Q: The target is a YbaK/aminoacyl-tRNA synthetase-associated domain-containing protein: MEVFEEIRKRLASKGIPFKTMTHEPVFTSEEAARVRGTTLESGAKAMVLRSGGKFYMFVISAAKKIDMRKAKKILGTKSLSFATPEEVFQNCHCEIGAVPPFGDLFGLEVFVDESVAGQETMNFNAGRHDTSMQMESKDYLKVVKHRLSSFSE

The starting binder is a nanobody, numbered sequentially along its chain: QVKLEESGGGLVQAGGSLRLSCAASERIQSGSVMAWFRQAPGAEREFVAVISWLGGTTYYADSVKGRFTISRDNAKVTVYLQMNNLKREDTAVYFCAVIDSNDFDVKPENVDYWGQGTQVTVSS

Predicted starting complex, target first:
């Protein structure tokens, strides 16, 4: 699966405007914001979590930290952990830090934090550390099957 | 439990070269990244270079671009840092690091496994 190409096809087929950028690889949220020329808050992190043999995607602003207690309550589970790097690669075909917020492409249920919905635009790595995509947050919420929630600290 | 063993440090004249090695005791997980950090006396650890384990994608701190090269040998589970045209400001303890967390950036506070470090001293 070519993750970037699958995202591009979905957005194009729905007439959703987006920008792409190829840049030097970035491995921090601050570096990503710098090379993109965008705010840290508009960066979106896609975190893959595991409970009971199932995987979930939690999407949050790069300026925020996930509150695992809130995430557990949302899922109604007592046991929740981050997927291992190998599990992330197996489910999403991406390395950690490069996973885009399109978990429904991978068969993952997607939860989106209010910190993402509150931004006019969102910026994310699109399957590679050297490739970014930007789109309007309202458009993202229309094209990605998700549950809007609050799970930031 | 991954254990990291650095080697190759030492004393070198400015303009010289050194090659650091970092051997892992067991398989590095798919999707992990491996990095080099360094710490000069009285300073915080700073990023030097990172390589993605599967894809071989690399990135370097501005201060070392064009002089340092990170590489890997998957068969030996080993990562290398080739340091050319060394300068006095490169003097530091160099640490190998593995980052496995999928929520965190490549920063010292997010490192899951550290090596013990190897001293690099650049003389004039």
């Amino acid at each position: 699966m070519e993750v970037f190409e699958e995202i591009r096809k979905r957005l194009a087929s729905k007439g959703i405007p987006f920008k792409t950028m190829t840049h030097e690889p970035v491995f921090t949220s601050e570096e990503a914001a710098r090379v993109r020329g965008t705010t840290l808050e508009s960066g979106a992190k896609a975190m893959v979590l595991r409970s009971g043999g199932k995987f979930y995607m939690f999407v949050i602003s790069a300026a925020k930290k996930i509150d695992m207690r809130k995430a557990k309550k949302i899922l109604g589970t007592k046991s929740l952990s981050f997927a291992t790097p190998e599990e992330v690669f197996q489910n999403c075909h991406c390395e950690i830090g490069a996973v885009p917020p399109f978990g429904d492409l991978f068969g993952l249920e997607v939860f989106v934090d209010e910190s993402v919905a509150g931004q006019e635009t969102m910026n994310f790595n699109a399957g590679r550390h050297d490739t970014s995509m930007q789109m309007e947050s309202k458009d993202y919420l229309k094209v990605v099957k998700h549950r809007l929630s609050s799970f930031s600290e | 439990q991954v254990k990291l063993e650095e080697s190759g440090g030492g004393l070198v004249q400015a303009g010289g070269s050194l090659r650091l090695s970092c051997a892992a005791s067991e398989r590095i997980q798919s999707g992990s990244v491996m990095a080099w950090f360094r710490q000069a006396p009285g300073a915080e650890r700073e990023f030097v270079a990172v390589i993605s384990w599967l894809g071989g994608t690399t990135y370097y701190a501005d201060s070392v671009k064009g002089r340092f090269t990170i590489s890997r040998d998957n068969a030996k589970v080993t990562v290398y840092l080739q340091m050319n045209n060394l300068k006095r400001e490169d003097t530091a303890v160099y640490f190998c690091a593995v980052i496995d967390s999928n929520d965190f950036d490549v920063k010292p506070e997010n490192v899951d496994y550290w090596g013990q470090g190897t001293q690099v001293t650049v003389s004039s």

A: Every structure and binding outcome here is a computed prediction, not a measurement.

Q: Binder Gly31 and Val106 form backbone hydrogen bonds with target Ile96 and Phe27, respectively, and Leu54 rests against target Phe89. Do G31F, L54D and V106S together make a better or a worse binder?

A: A far worse one, by prediction, with no reliable pose. Crowding at 31 or lost hydrophobic contact could be responsible, but the swaps cannot be separated.

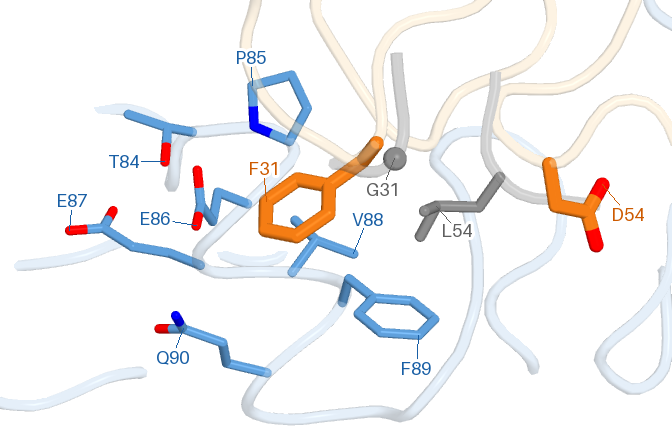
G31F and L54D are overlaid on the earlier pose near target Pro85, Glu86 and Phe89, with old side chains gray, new ones orange and target residues blue. These views use one predicted model apiece and draw its polar contacts as dashes; the text goes by what most predictions agree on, which may be fewer bonds.

Q: Binder Arg27 forms a salt bridge with target Glu86. Does R27Y outperform the parent sequence, meaning the best design so far?

A: No, it is predicted to underperform. Its placement is uncertain, but losing the charge pair plausibly hurts here.

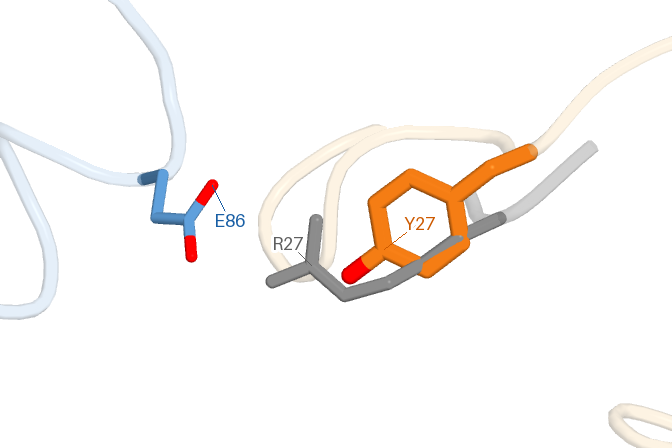
R27Y is shown with target Glu86.

Q: Binder Ser32 only grazes target Pro85. With S32Y, is binding predicted to drop?

A: Yes, it is predicted to drop. No dependable pose emerges, though the ring may be too large for this spot.

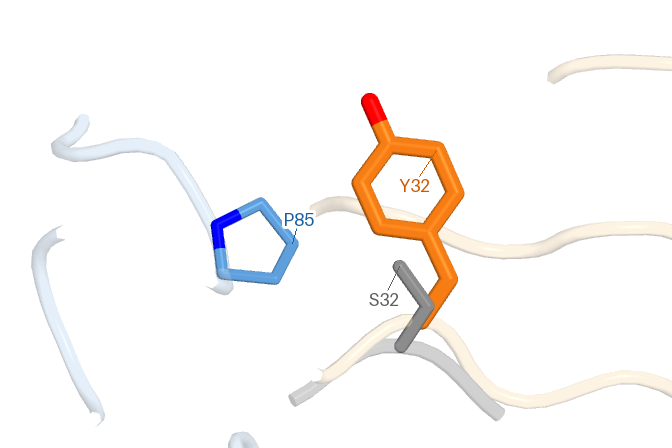
S32Y is shown with target Pro85.

Q: Binder Ser30 grazes target Glu86, and Ser52 hydrogen-bonds to target Glu95. Binder Asn102 bonds to the target backbone at Val48 and Ala83 and touches Phe82, Val88 and Ile96. Do S30R, S52T and N102G make a better or a worse binder?

A: A better one, by prediction, and this becomes the parent sequence. Thr52 keeps the hydrogen bond and adds packing against target Phe27 and Glu95. Arg30 brushes target Pro85 and Glu86, Gly102 only skims target Phe82, and binder Arg27 loses its salt bridge. Threonine's extra methyl or relief of crowding at 102 may help, but no swap is isolated here.

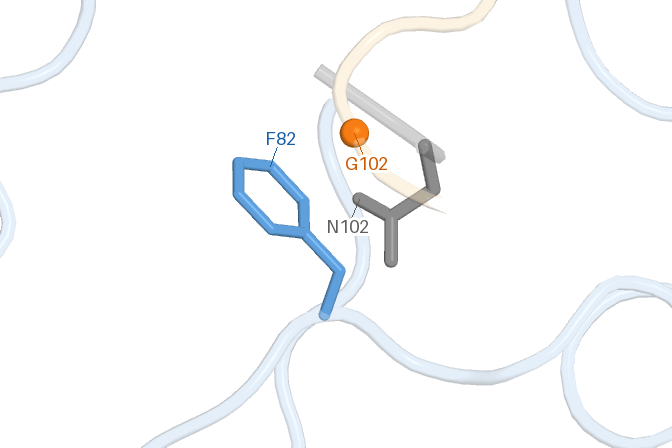
N102G is shown near target Phe82, with the old binder overlaid on the new pose.

Q: Binder Thr52 and Gly55 hydrogen-bond to target Glu95, while Tyr59 lies against target Glu24, Phe27 and Glu31. Does a variant with T52R, G55F and Y59L outperform the parent sequence?

A: No, it is predicted to underperform badly, without a reliable pose. Bulk near target Glu95 or loss of the tyrosine ring could explain it.

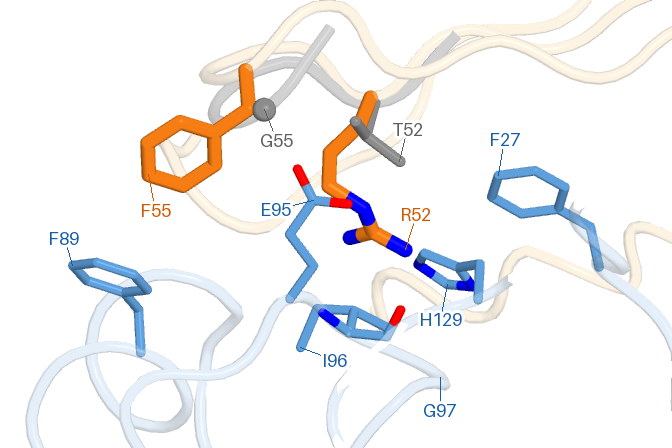
G55F and T52R are overlaid on the earlier pose near target Phe27, Phe89 and Glu95.

Q: Binder Gly55 reaches target Glu95 through its backbone. With G55S, is binding predicted to drop?

A: No, it is predicted to rise, and the swap is kept. Ser55 retains the backbone bond and adds its hydroxyl as a donor to the same carboxylate, the likely benefit. Binder Gln29 also gains a bond to the backbone of target Glu86.

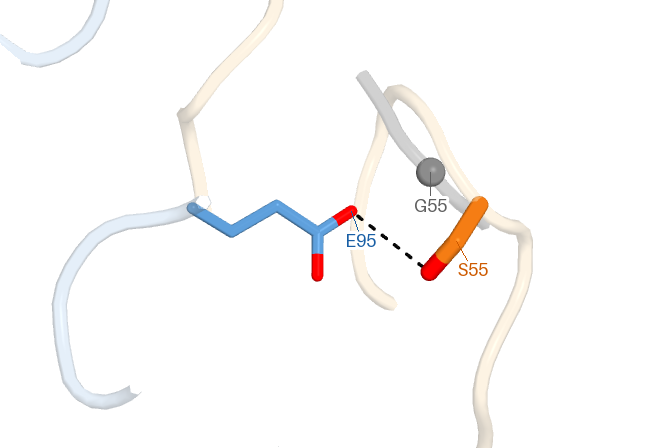
G55S is shown with target Glu95.

Q: Binder Asp105 touches target Thr28 and hydrogen-bonds to Ser29, but sits near the like-charged Glu30. Does D105S make a better or a worse binder?

A: A far worse one, by prediction. Ser105 keeps only the contact with target Thr28, suggesting that aspartate's hydrogen bonds outweigh any repulsion.

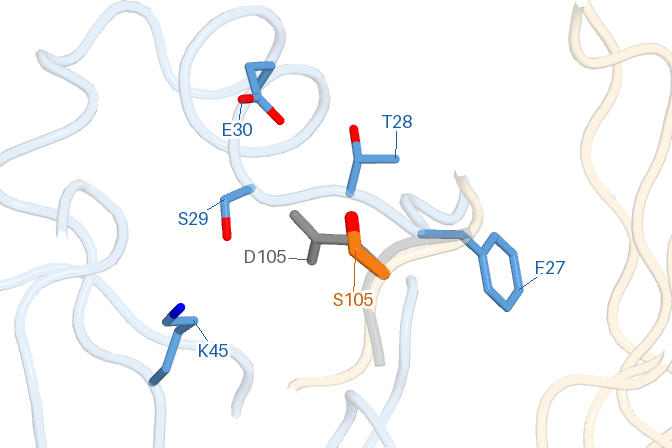
D105S is shown with target Thr28, Ser29, Glu30 and Lys45.

Q: Binder Lys107 lies against target Thr28 and forms a salt bridge with Glu30. Does K107S outperform the parent sequence?

A: No, it is predicted to fall far short. Ser107 makes no lasting target contact, probably lacking both the reach and the charge.

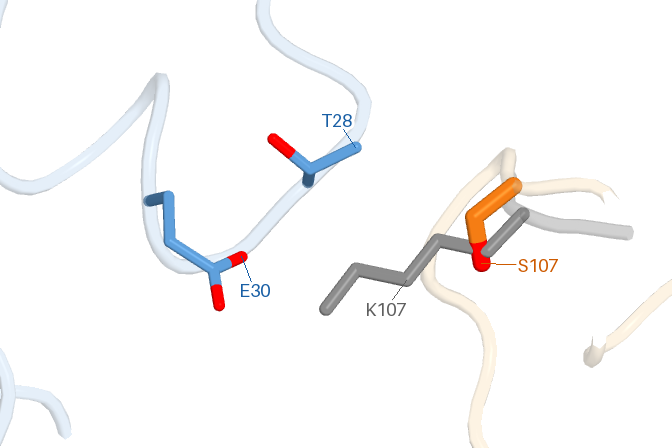
K107S is shown with target Thr28 and Glu30.

Q: Binder Asp103 forms a salt bridge with target Lys45. With D103R, is binding predicted to drop?

A: Yes, it is predicted to drop. Arg103 merely brushes target Phe82 and Ile96. Reversing the charge removes the bridge, which likely explains the loss.

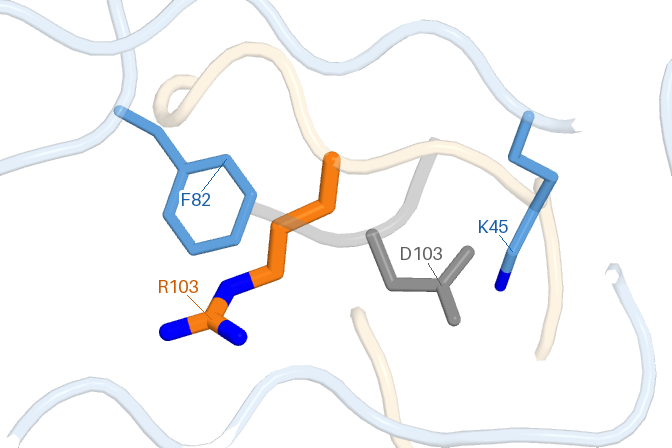
D103R is shown with target Lys45 and Phe82.

Q: Binder Gln29 hydrogen-bonds to target Thr84 and Glu86, Ser55 to target Glu95, and Asp105 to target Ser29. Do Q29T, S55K and D105Y make a better or a worse binder?

A: A far worse one, by prediction, with no trustworthy pose. Several polar anchors are probably disrupted at once, so no single swap takes the blame.

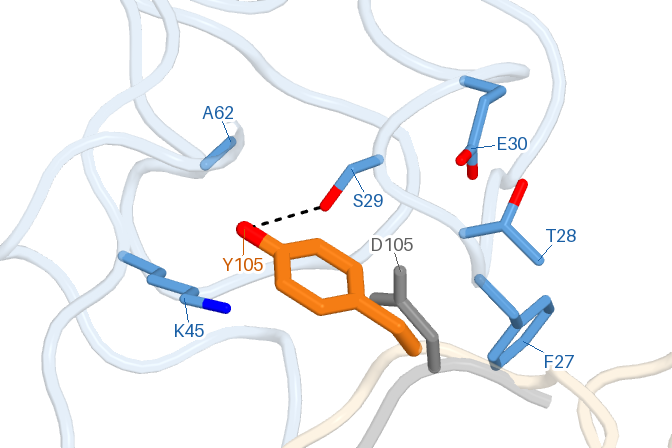
D105Y is shown with target Thr28, Ser29, Glu30 and Lys45.

Q: Binder Val111 has no stable contact with the target. Does V111F outperform the parent sequence?

A: Yes, it is predicted to outperform, and it carries forward. Phe111 has no stable contact either, so direct contacts do not explain this. Binder Tyr59 gains a hydrogen bond to target Glu31 and Ile99 meets target Ile96, while some other packing is lost. The ring may act by reshaping the binder's CDR3 loop.

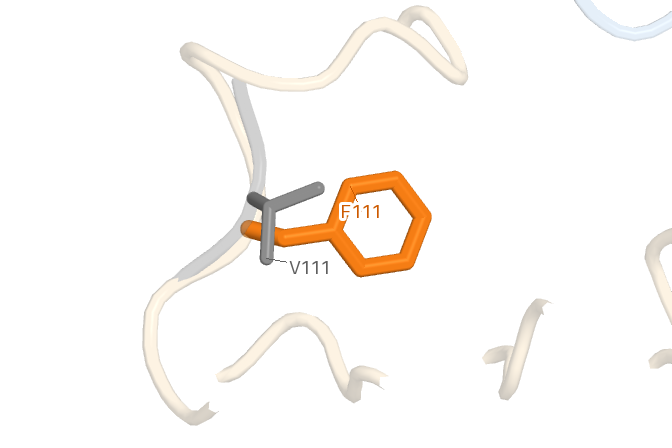
V111F is shown with no target residue close enough to draw.

Q: Binder Gly102 skims target Phe82. With G102W, is binding predicted to drop?

A: Yes, it is predicted to drop sharply. Trp102 presses against target Met47 and Phe82, but binder Thr57 loses target Phe27. Fitting the ring may shift the wider interface.

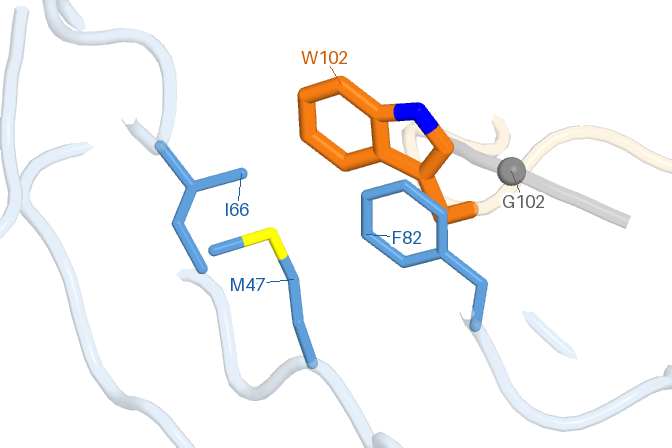
G102W is shown with target Met47, Ile66 and Phe82.

Q: Does G102M, a flexible replacement for that glycine beside target Phe82, make a better or a worse binder?

A: A far worse one, by prediction. Met102 reaches target Ile96, and binder Thr57 again loses target Phe27. The position seems to need glycine's small size or backbone freedom more than added contact.

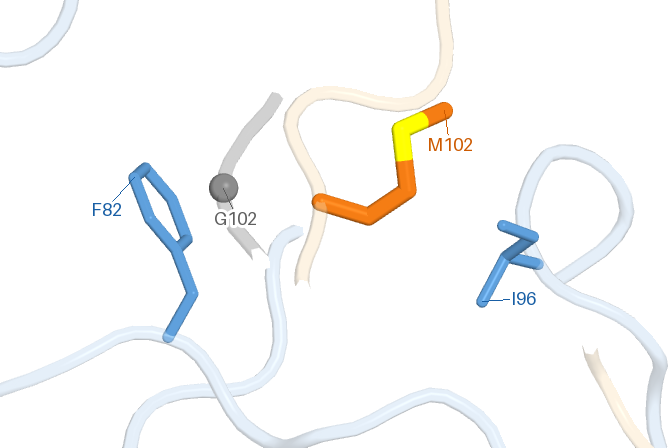
G102M is shown with target Phe82 and Ile96.

Q: Binder Ser101 lightly touches target Phe82, Ala83 and Pro85. Does S101G outperform the parent sequence?

A: Yes, it is predicted to outperform, and it is kept. Gly101 still grazes target Ala83 and Pro85, while binder Asp105 regains packing against target Ser29 that was lost with V111F. Extra flexibility may let the loop settle better.

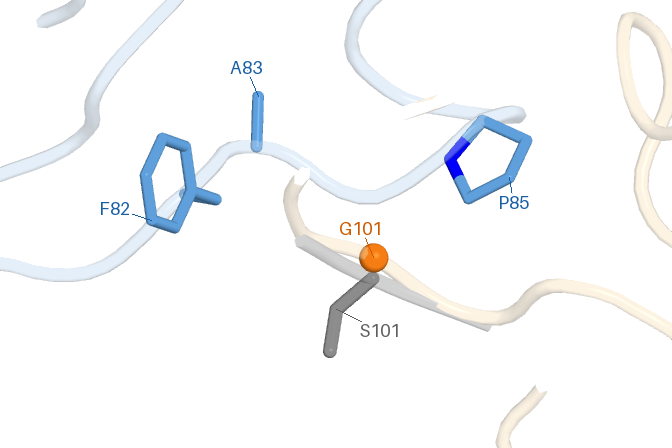
S101G is shown with target Phe82, Ala83 and Pro85.

Q: Binder Phe104 rests on target Ile96. With F104Y, is binding predicted to drop?

A: No, it is predicted to stay about level, and the parent sequence keeps Phe104. Tyr104 adds contact with target Met47 and a bond to the Ala83 backbone, but binder Asp105 loses packing against target Ser29. These changes may cancel.

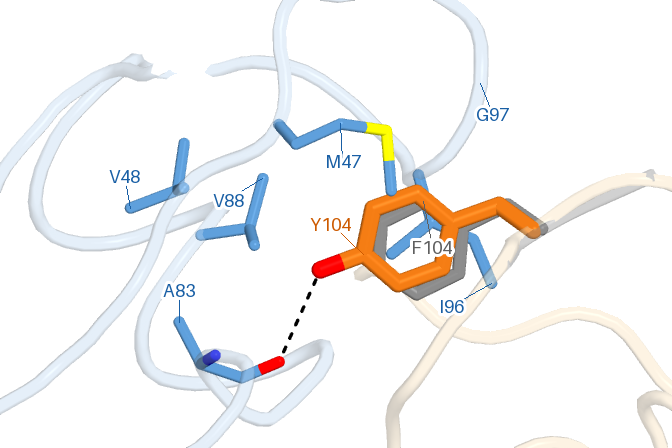
F104Y is shown with target Met47, Ala83 and Ile96.

Q: Binder Gly31 bonds backbone to backbone with target Ile96. Does G31H make a better or a worse binder?

A: A far worse one, by prediction. His31 touches target Pro85, Glu86 and Phe89, but the backbone bond disappears, as do hydrogen bonds from binder Gln29 and Arg30. The side chain probably pushes the loop out of place.

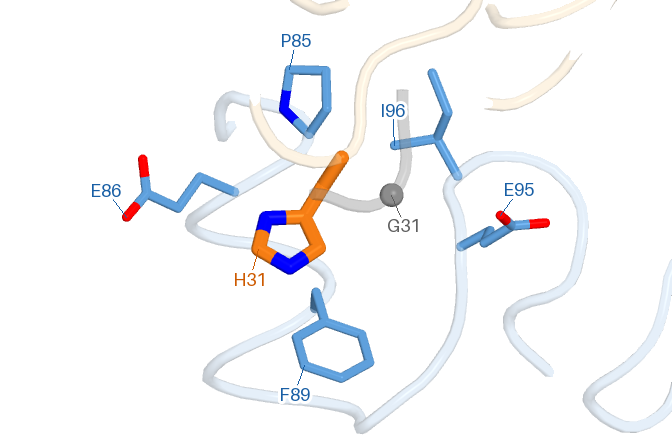
G31H is shown with target Pro85, Glu86, Phe89 and Ile96.

Q: Binder Arg30 now has a salt bridge and a backbone bond to target Glu86, and lies against Phe89. Does the reversion R30S outperform the parent sequence?

A: No, it is predicted to underperform. Ser30 retains only the backbone bond, suggesting that arginine's charge and reach contribute in their own right.

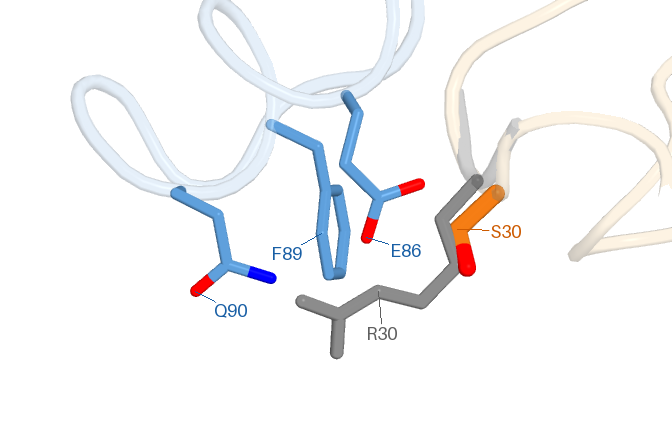
R30S is shown with target Glu86, Phe89 and Gln90.

Q: Suppose G31M replaces the glycine bonded to target Ile96. Is binding predicted to drop?

A: Yes, it is predicted to drop steeply. Met31 meets target Pro85, Glu86 and Phe89 but loses the Ile96 bond, and binder Gln29 and Arg30 lose hydrogen bonds to target Glu86. Even a flexible side chain seems to block the backbone's close approach.

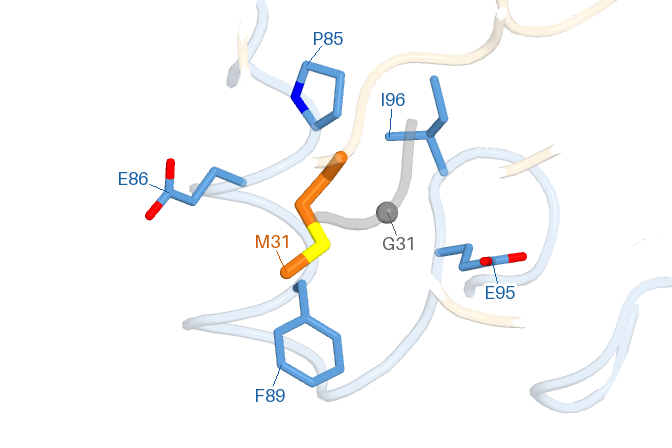
G31M is shown with target Pro85, Glu86, Phe89 and Ile96.

Q: Which design comes out best overall?

A: The one carrying S30R, S52T, G55S, S101G, N102G and V111F, predicted to bind far better than the start: QVKLEESGGGLVQAGGSLRLSCAASERIQRGSVMAWFRQAPGAEREFVAVITWLSGTTYYADSVKGRFTISRDNAKVTVYLQMNNLKREDTAVYFCAVIDGGDFDVKPENFDYWGQGTQVTVSS

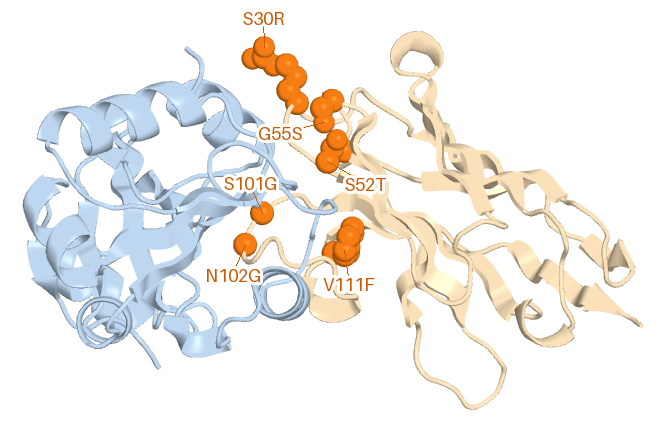
The final complex is shown with the target pale blue, the binder pale orange and side chains that differ from the start as orange spheres.

Q: What does this target want from a binder?

A: The predictions favor complementary charges: binder Arg30 for target Glu86, Asp103 for target Lys45, and Lys107 for target Glu30. They also favor Asp105 bonding to target Ser29, and small hydroxyl side chains facing target Glu95, with clearer evidence for Ser55 than for Thr52.

In the model, binder Val50, Thr52, Thr57, Tyr59 and Val106 surround target Phe27, while binder Val33, Ile99 and Phe104 cover target Ile96, though most of these are not tested alone. Tyrosine is tolerated at binder position 104, and phenylalanine is favored at 111, apparently indirectly.

The predictions prefer glycine at binder positions 31, 101 and 102. They disfavor bulk at 31, 32 and 102, charge reversal at 103, and trimming the charged side chains at 30, 105 or 107 to serine. New contacts appear to be a poor trade when they displace existing ones.